Engineer: The target is the bacterial leucine-responsive regulatory protein: MNYKLDQIDRKILEILQNNAKITNAQLSKEVGLSPAPTLERVKKLEQTGIIQSYHAKLDPAKIGLGVSTFVHVGLKGHNKENIEIFLNAIREIDEIIECHHVTGTGDFVLRVIAKDITSYQRLMLEKVSEISVVDNLQSMVILSTFKEKKSMPLPL

The starting minibinder is: GRMQDDEDVAVGVRLVREGGQLYVQIAHEWKGRSRHELIVAVRDARHAERTARQFIDAFLEVVDDKRQ

In silico complex, binder last:
Amino acid sequence: MNYKLDQIDRKILEILQNNAKITNAQLSKEVGLSPAPTLERVKKLEQTGIIQSYHAKLDPAKIGLGVSTFVHVGLKGHNKENIEIFLNAIREIDEIIECHHVTGTGDFVLRVIAKDITSYQRLMLEKVSEISVVDNLQSMVILSTFKEKKSMPLPL
Amino acid sequence: GRMQDDEDVAVGVRLVREGGQLYVQIAHEWKGRSRHELIVAVRDARHAERTARQFIDAFLEVVDDKRQ
């Protein structure tokens, strides 16, 4: 059953998406409630799974991760067995931070992050291109990211 | 028994203009591995040359490590 968001819930979500470290006291002040009902609403949003988790977002460059790519993956066959073999193999590769099954000419798009070009080439050659069900790989090196919005626009 | 060295490893470099944007495509082929292509946007021919050299050098470094 879909949880119906009222105006207060929507404001709570907007604020938390931009500052998850806000105190309940400050949050309650901003949404016009006392602290107790504010906390109850936040707990309900967490319990229903609308708020899935909280995370710190890191700047890759400042932690020494200088190469970021999207990788188009073509599998040798589009069957359930090959897909499971592929997904099991990449699940253990920490440098692959996203994996999406997509429509079009390819099967999957990965987001990959690495220290430098040499480590990226080593990762792709030693771990990814050796996956038995992978037919071809196309890396698109991300040169710049001009927009990366993590807050979701709330519908209606 | 090794295969012929030039048939074991191949690198192709193509300069491509598509939709008004200049790209370098670098195709890596190494027998027994999946084909891997890198596509990098570049500003001009000099940038293309530097980019291709950088990726080719990195690829060859990995190949040399595997042989040792």

Analyst: All structures and binding effects here are computed with a model, not measured.

Engineer: Is S34P in the binder tolerated without loss of affinity?

Analyst: Yes, and predicted affinity even improves. The starting design has no reliably modelled position on the target, whereas this variant settles with its loop residue P34 against target S129, V134 and D135. Proline restricts the backbone, so it may hold the loop in a shape that fits there. This becomes the current lead.

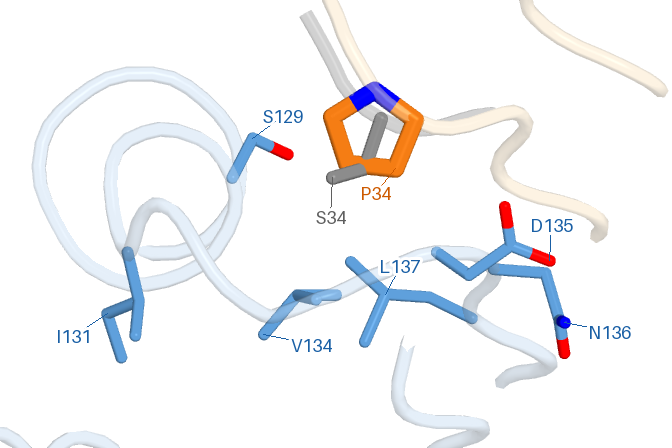
Binder replacement S34P, with the old side chain in gray, the new one in orange and target residues including S129, V134 and D135 in blue. Here and below, any dashes link polar atoms that lie close in one sampled model; the text goes by what most predictions agree on, which may be fewer bonds.

Engineer: Does F59H favour binding or disfavour it?

Analyst: It disfavours it in the prediction. F59, on the binder's helix, rests against target L125, and with histidine the binder has no dependable placement. A smaller, more polar ring is probably a poor partner for that leucine, so F59 stays.

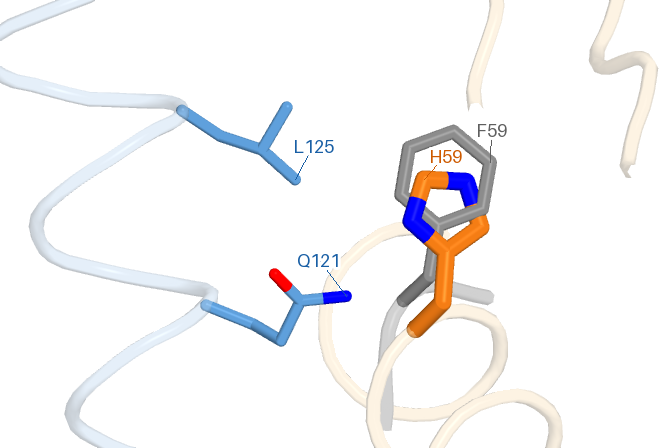
Binder replacement F59H beside target Q121 and L125.

Engineer: For I39S, in which direction does binding move, if at all?

Analyst: Downward: modelled binding deteriorates. I39, in the binder's fourth strand, touches target Q138 and forms backbone hydrogen bonds with target S139 and V141. Serine leaves the bound arrangement uncertain. Its backbone could make the same bonds, which suggests that the branched isoleucine side chain helps keep the strands paired.

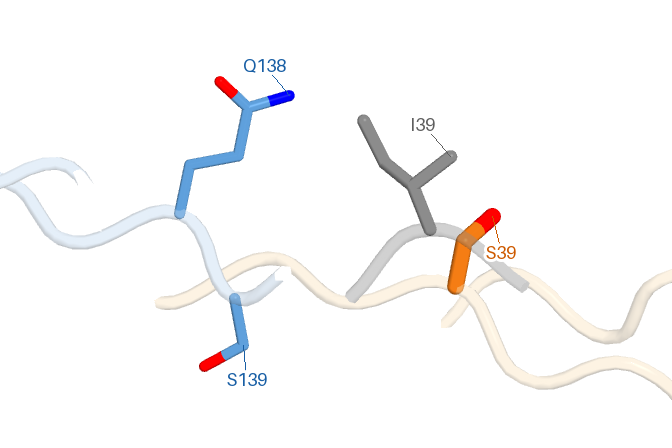
Binder replacement I39S beside target Q138 and S139.

Engineer: Would you tag L38V as better, worse or a tie?

Analyst: Better, by prediction. In the same binder strand, L38 contacts target Y120 and S139, while valine keeps only S139. Losing a contact does not explain a gain, though valine's preference for strands may contribute. V38 joins P34 in the current lead.

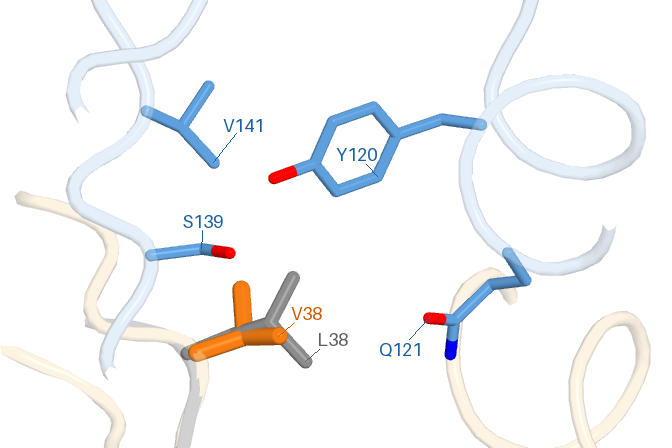
Binder replacement L38V with target Y120, Q121, S139 and V141.

Engineer: Consider E37M with F55T. Does the pair raise, lower or preserve binding?

Analyst: It lowers predicted binding sharply. At binder strand position 37, methionine keeps the backbone bonds to target L137 and S139 but trades a hydrogen bond to Q138 for packing. On the binder's helix, F55 lies against target I117 and Q121, with a backbone hydrogen bond to Q121; threonine retains only the Q121 packing. Losing the ring may be costly, but the two effects cannot be separated.

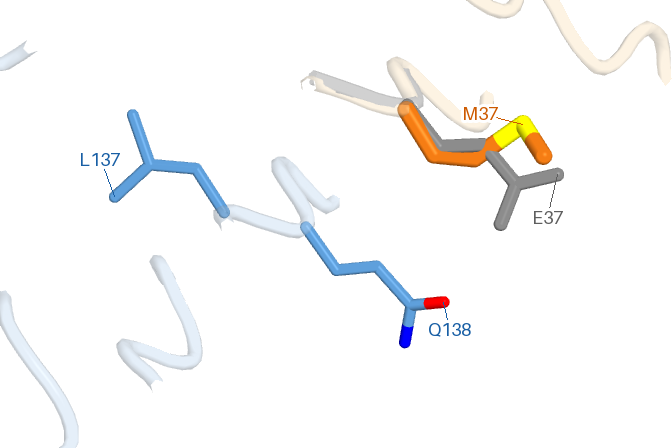
Binder replacement E37M beside target L137 and Q138.

Engineer: Can the current lead take Q54Y without losing affinity?

Analyst: No, computed affinity drops. Glutamine and tyrosine at this binder helix position both lean on target I117, so the contacts leave the drop unexplained. Q54 stays.

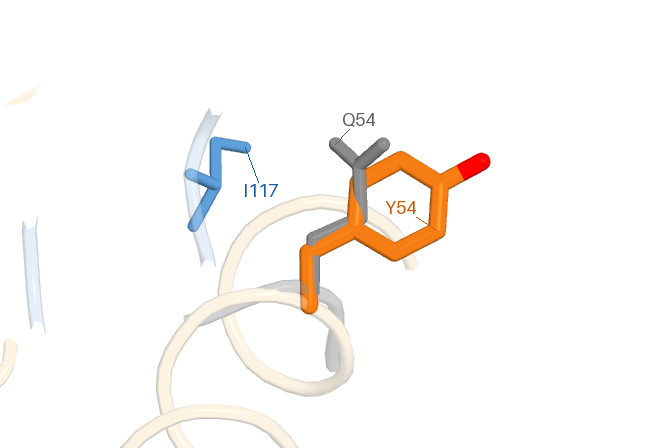
Binder replacement Q54Y beside target I117.

Engineer: Is V62Q favourable or unfavourable for binding?

Analyst: Unfavourable, the model predicts. V62 on the binder's helix nestles among target Q121, R122, L125 and E126. Glutamine keeps only R122 and L125, and binder A58 loses touch with target I117 and T118. A compact nonpolar side chain seems to let the helices fit together more closely.

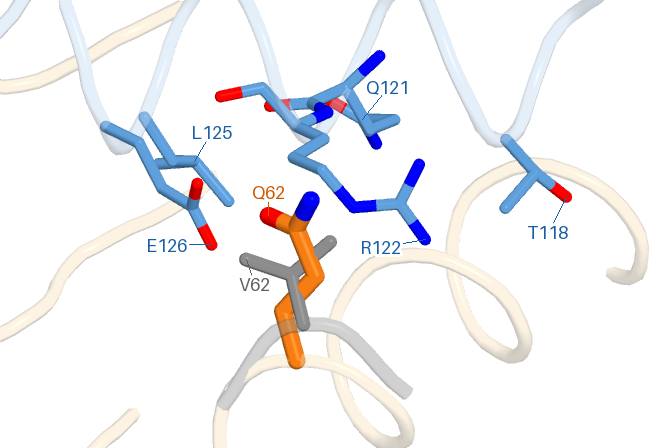
Binder replacement V62Q with target Q121, R122, L125 and E126.

Engineer: Which way, if either, does E37G shift binding?

Analyst: Downward, in the prediction. Glycine keeps the backbone bonds to target L137 and S139, and a backbone hydrogen bond now links it to target Q138, but binder P34 loses contact with target D135. Glycine's flexibility may loosen the strand and the loop before it.

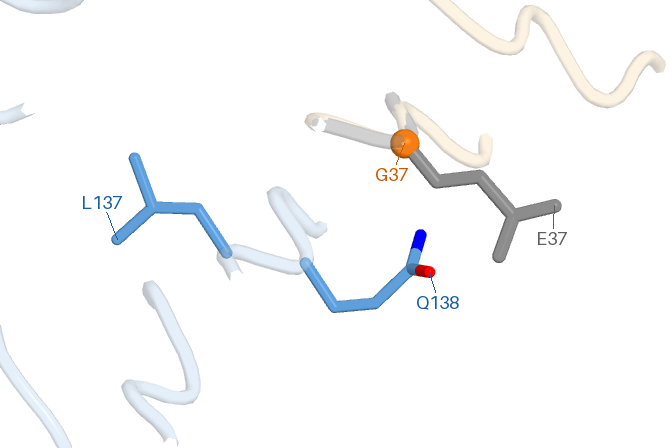
Binder replacement E37G beside target L137 and Q138.

Engineer: Better, worse or a tie for F55V together with D65Q?

Analyst: Far worse, as modelled. Valine keeps the contacts F55 makes with target I117 and Q121, though it offers less surface. Further along the binder's helix, the salt bridge from D65 to target R122 becomes a hydrogen bond from neutral glutamine. Lost bulk, lost charge or both could be responsible, and neither replacement is kept.

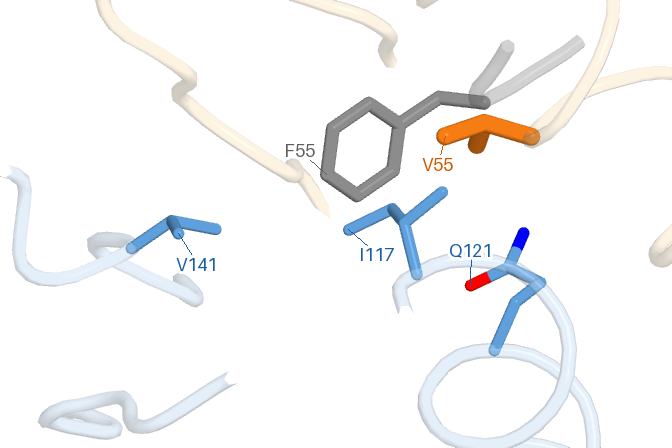
Binder replacement F55V with target I117, Q121 and V141.

Engineer: Take H36I. Does it raise, lower or preserve binding?

Analyst: It greatly lowers expected binding. H36, in the binder's fourth strand, fits against target M124, L137 and S139 and hydrogen bonds to that serine. Isoleucine touches target L125 and L137 instead, and its side chain cannot hydrogen bond. The site appears to suit a flat ring with a polar edge.

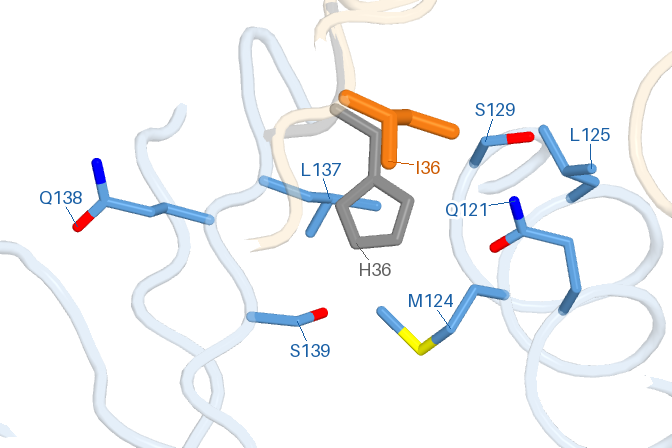
Binder replacement H36I with target M124, L125, L137 and S139.

Engineer: Is I39M tolerated with affinity intact?

Analyst: No, predicted affinity falls. Methionine keeps the backbone bond to target S139 but loses the one to V141, along with the packing against Q138. Taken with the serine variant, this suggests that binder position 39 benefits from isoleucine's branched shape, and that being nonpolar is not enough.

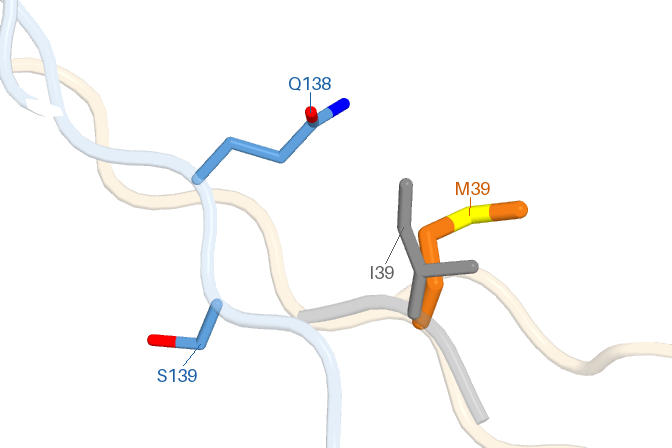
Binder replacement I39M beside target Q138 and S139.

Engineer: Does K66M work for binding or against it?

Analyst: For it, according to the model. K66 on the binder's helix forms a salt bridge with target E130. Methionine gives that up to lie against target L125 and E126, while binder V62 loses its E126 contact. Covering more of the leucine plausibly outweighs a charge pair that competes with water. M66 enters the current lead.

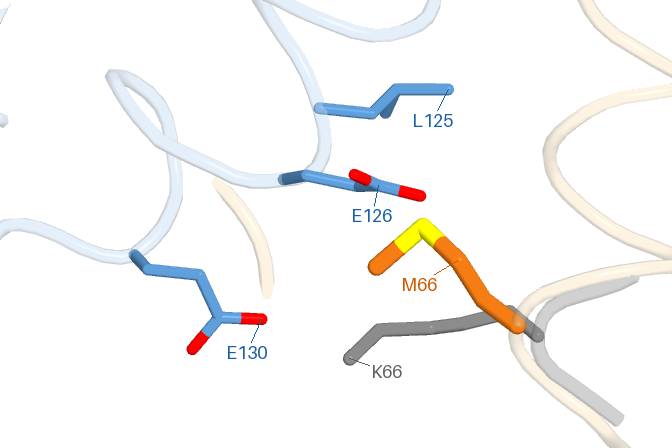
Binder replacement K66M with target L125, E126 and E130.

Engineer: For V38Q with M66H, what is the direction of any change?

Analyst: Steeply downward in predicted binding. Binder Q38 still touches target S139 and adds a hydrogen bond to Q121. Binder H66 leaves target L125 and only grazes E126 and E130. Binder F55 gains target V141, but both it and binder A58 lose their hold on Q121. Disturbing Q121 and uncovering L125 could each matter, so neither replacement takes the blame alone.

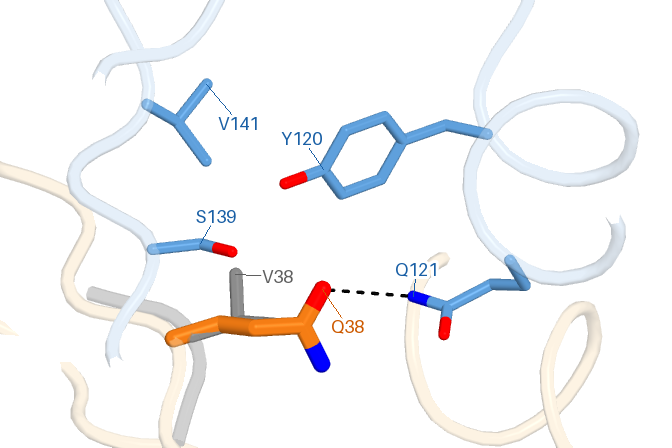
Binder replacement V38Q with target Y120, Q121, S139 and V141.

Engineer: How does F59S rate: better, worse or a tie?

Analyst: Much worse, by computation. Serine hydrogen bonds to target Q121 but gives up L125. Binder H28 now reaches that leucine, yet binder M66 loses it, H36 stops packing against target S139, and F55 loses its backbone bond to target Q121. As with histidine, the likely lesson is that a large nonpolar ring at position 59 supports the surrounding interface.

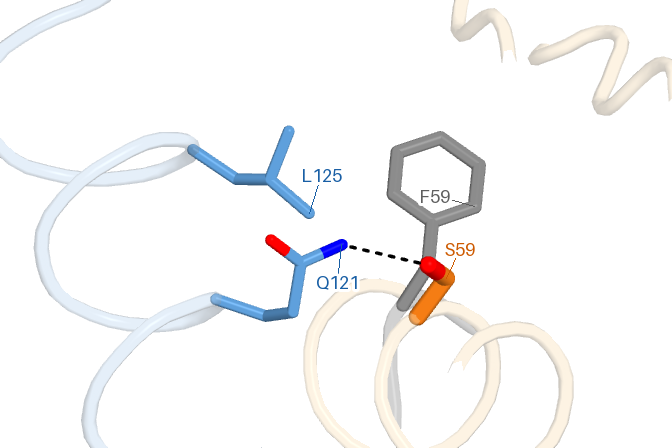
Binder replacement F59S beside target Q121 and L125.

Engineer: Consider D5V with F55W. Is binding raised, lowered or preserved?

Analyst: Raised, the model predicts. Tryptophan keeps the contacts with target I117 and Q121 and extends to Y120 and V141, although binder V38 loses target S139 and binder A58 loses target Q121. Position 5, in the binder's first strand, makes no lasting target contact with either side chain. The larger ring is a plausible cause, but no variant isolates it. Both replacements pass into the current lead.

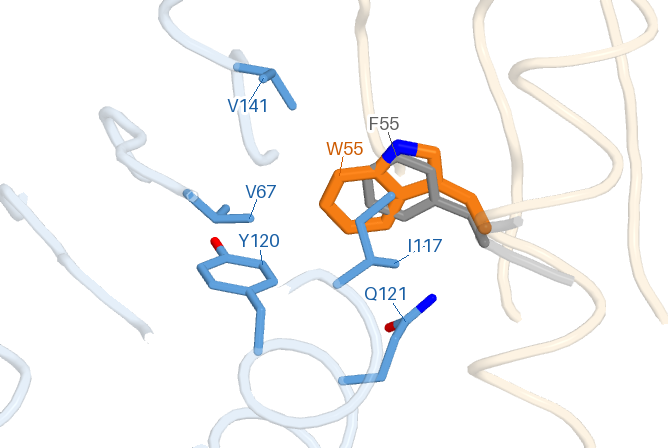
Binder replacement F55W with target I117, Y120, Q121 and V141.

Engineer: Is E37L tolerated without a cost in affinity?

Analyst: Yes, with predicted affinity about unchanged. Leucine preserves the backbone bonds to target L137 and S139 and rests against Q138 in place of hydrogen bonding to it. That bond therefore seems replaceable, but without a clear gain the current lead keeps E37.

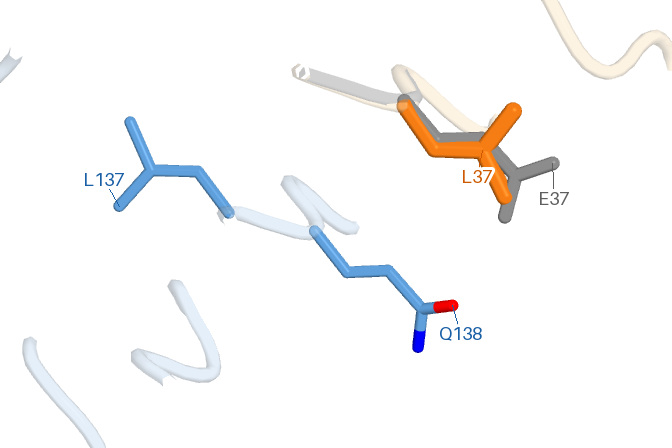
Binder replacement E37L beside target L137 and Q138.

Engineer: Does E37F favour or disfavour binding?

Analyst: It disfavours it, as modelled. Like leucine, phenylalanine keeps the strand pairing and touches target Q138, but nearby contacts change. Binder R33 loses its hydrogen bond to the target L125 backbone and its salt bridge with E130, and approaches the like-charged target K76. Binder P34 loses target S129. New links from binder W30 and K31 to target E130 apparently do not compensate.

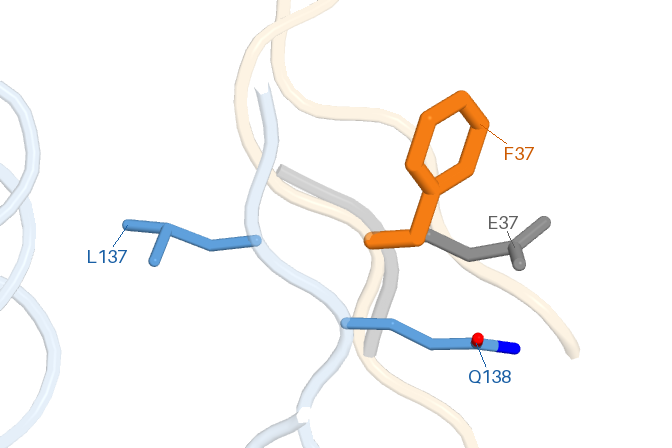
Binder replacement E37F beside target L137 and Q138.

Engineer: Which design is best overall?

Analyst: The one carrying D5V, S34P, L38V, F55W and K66M. It is predicted to bind far better than the start, with a confidently modelled interface: GRMQVDEDVAVGVRLVREGGQLYVQIAHEWKGRPRHEVIVAVRDARHAERTARQWIDAFLEVVDDMRQ

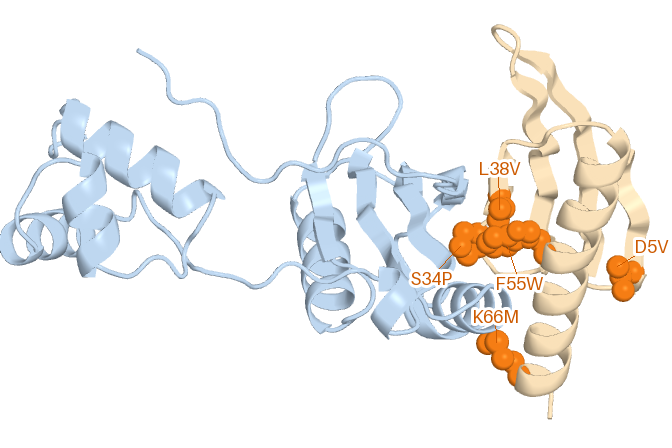
The whole final complex, with the target in pale blue, the binder in pale orange and the side chains that differ from the start as orange spheres.

Engineer: What does this target want from a binder?

Analyst: The predictions favour a binder strand whose backbone pairs with target L137, S139 and V141. Proline suits binder position 34 in the preceding loop, histidine at 36 supplies packing and a hydrogen bond, and the branched valine and isoleucine suit 38 and 39. Position 37 accepts glutamate or leucine, while glycine and phenylalanine fare worse.

They also favour a binder helix covering the target's helical surface from I117 to E126, with phenylalanine at 59, compact valine at 62 and methionine at 66 gathered around target L125. A large aromatic at binder position 55 and an acid at 65 facing target R122 look useful, though that evidence comes from paired replacements. The changes to avoid are polar side chains at 59 or 62, isoleucine at 36, serine or methionine at 39, and tyrosine at 54.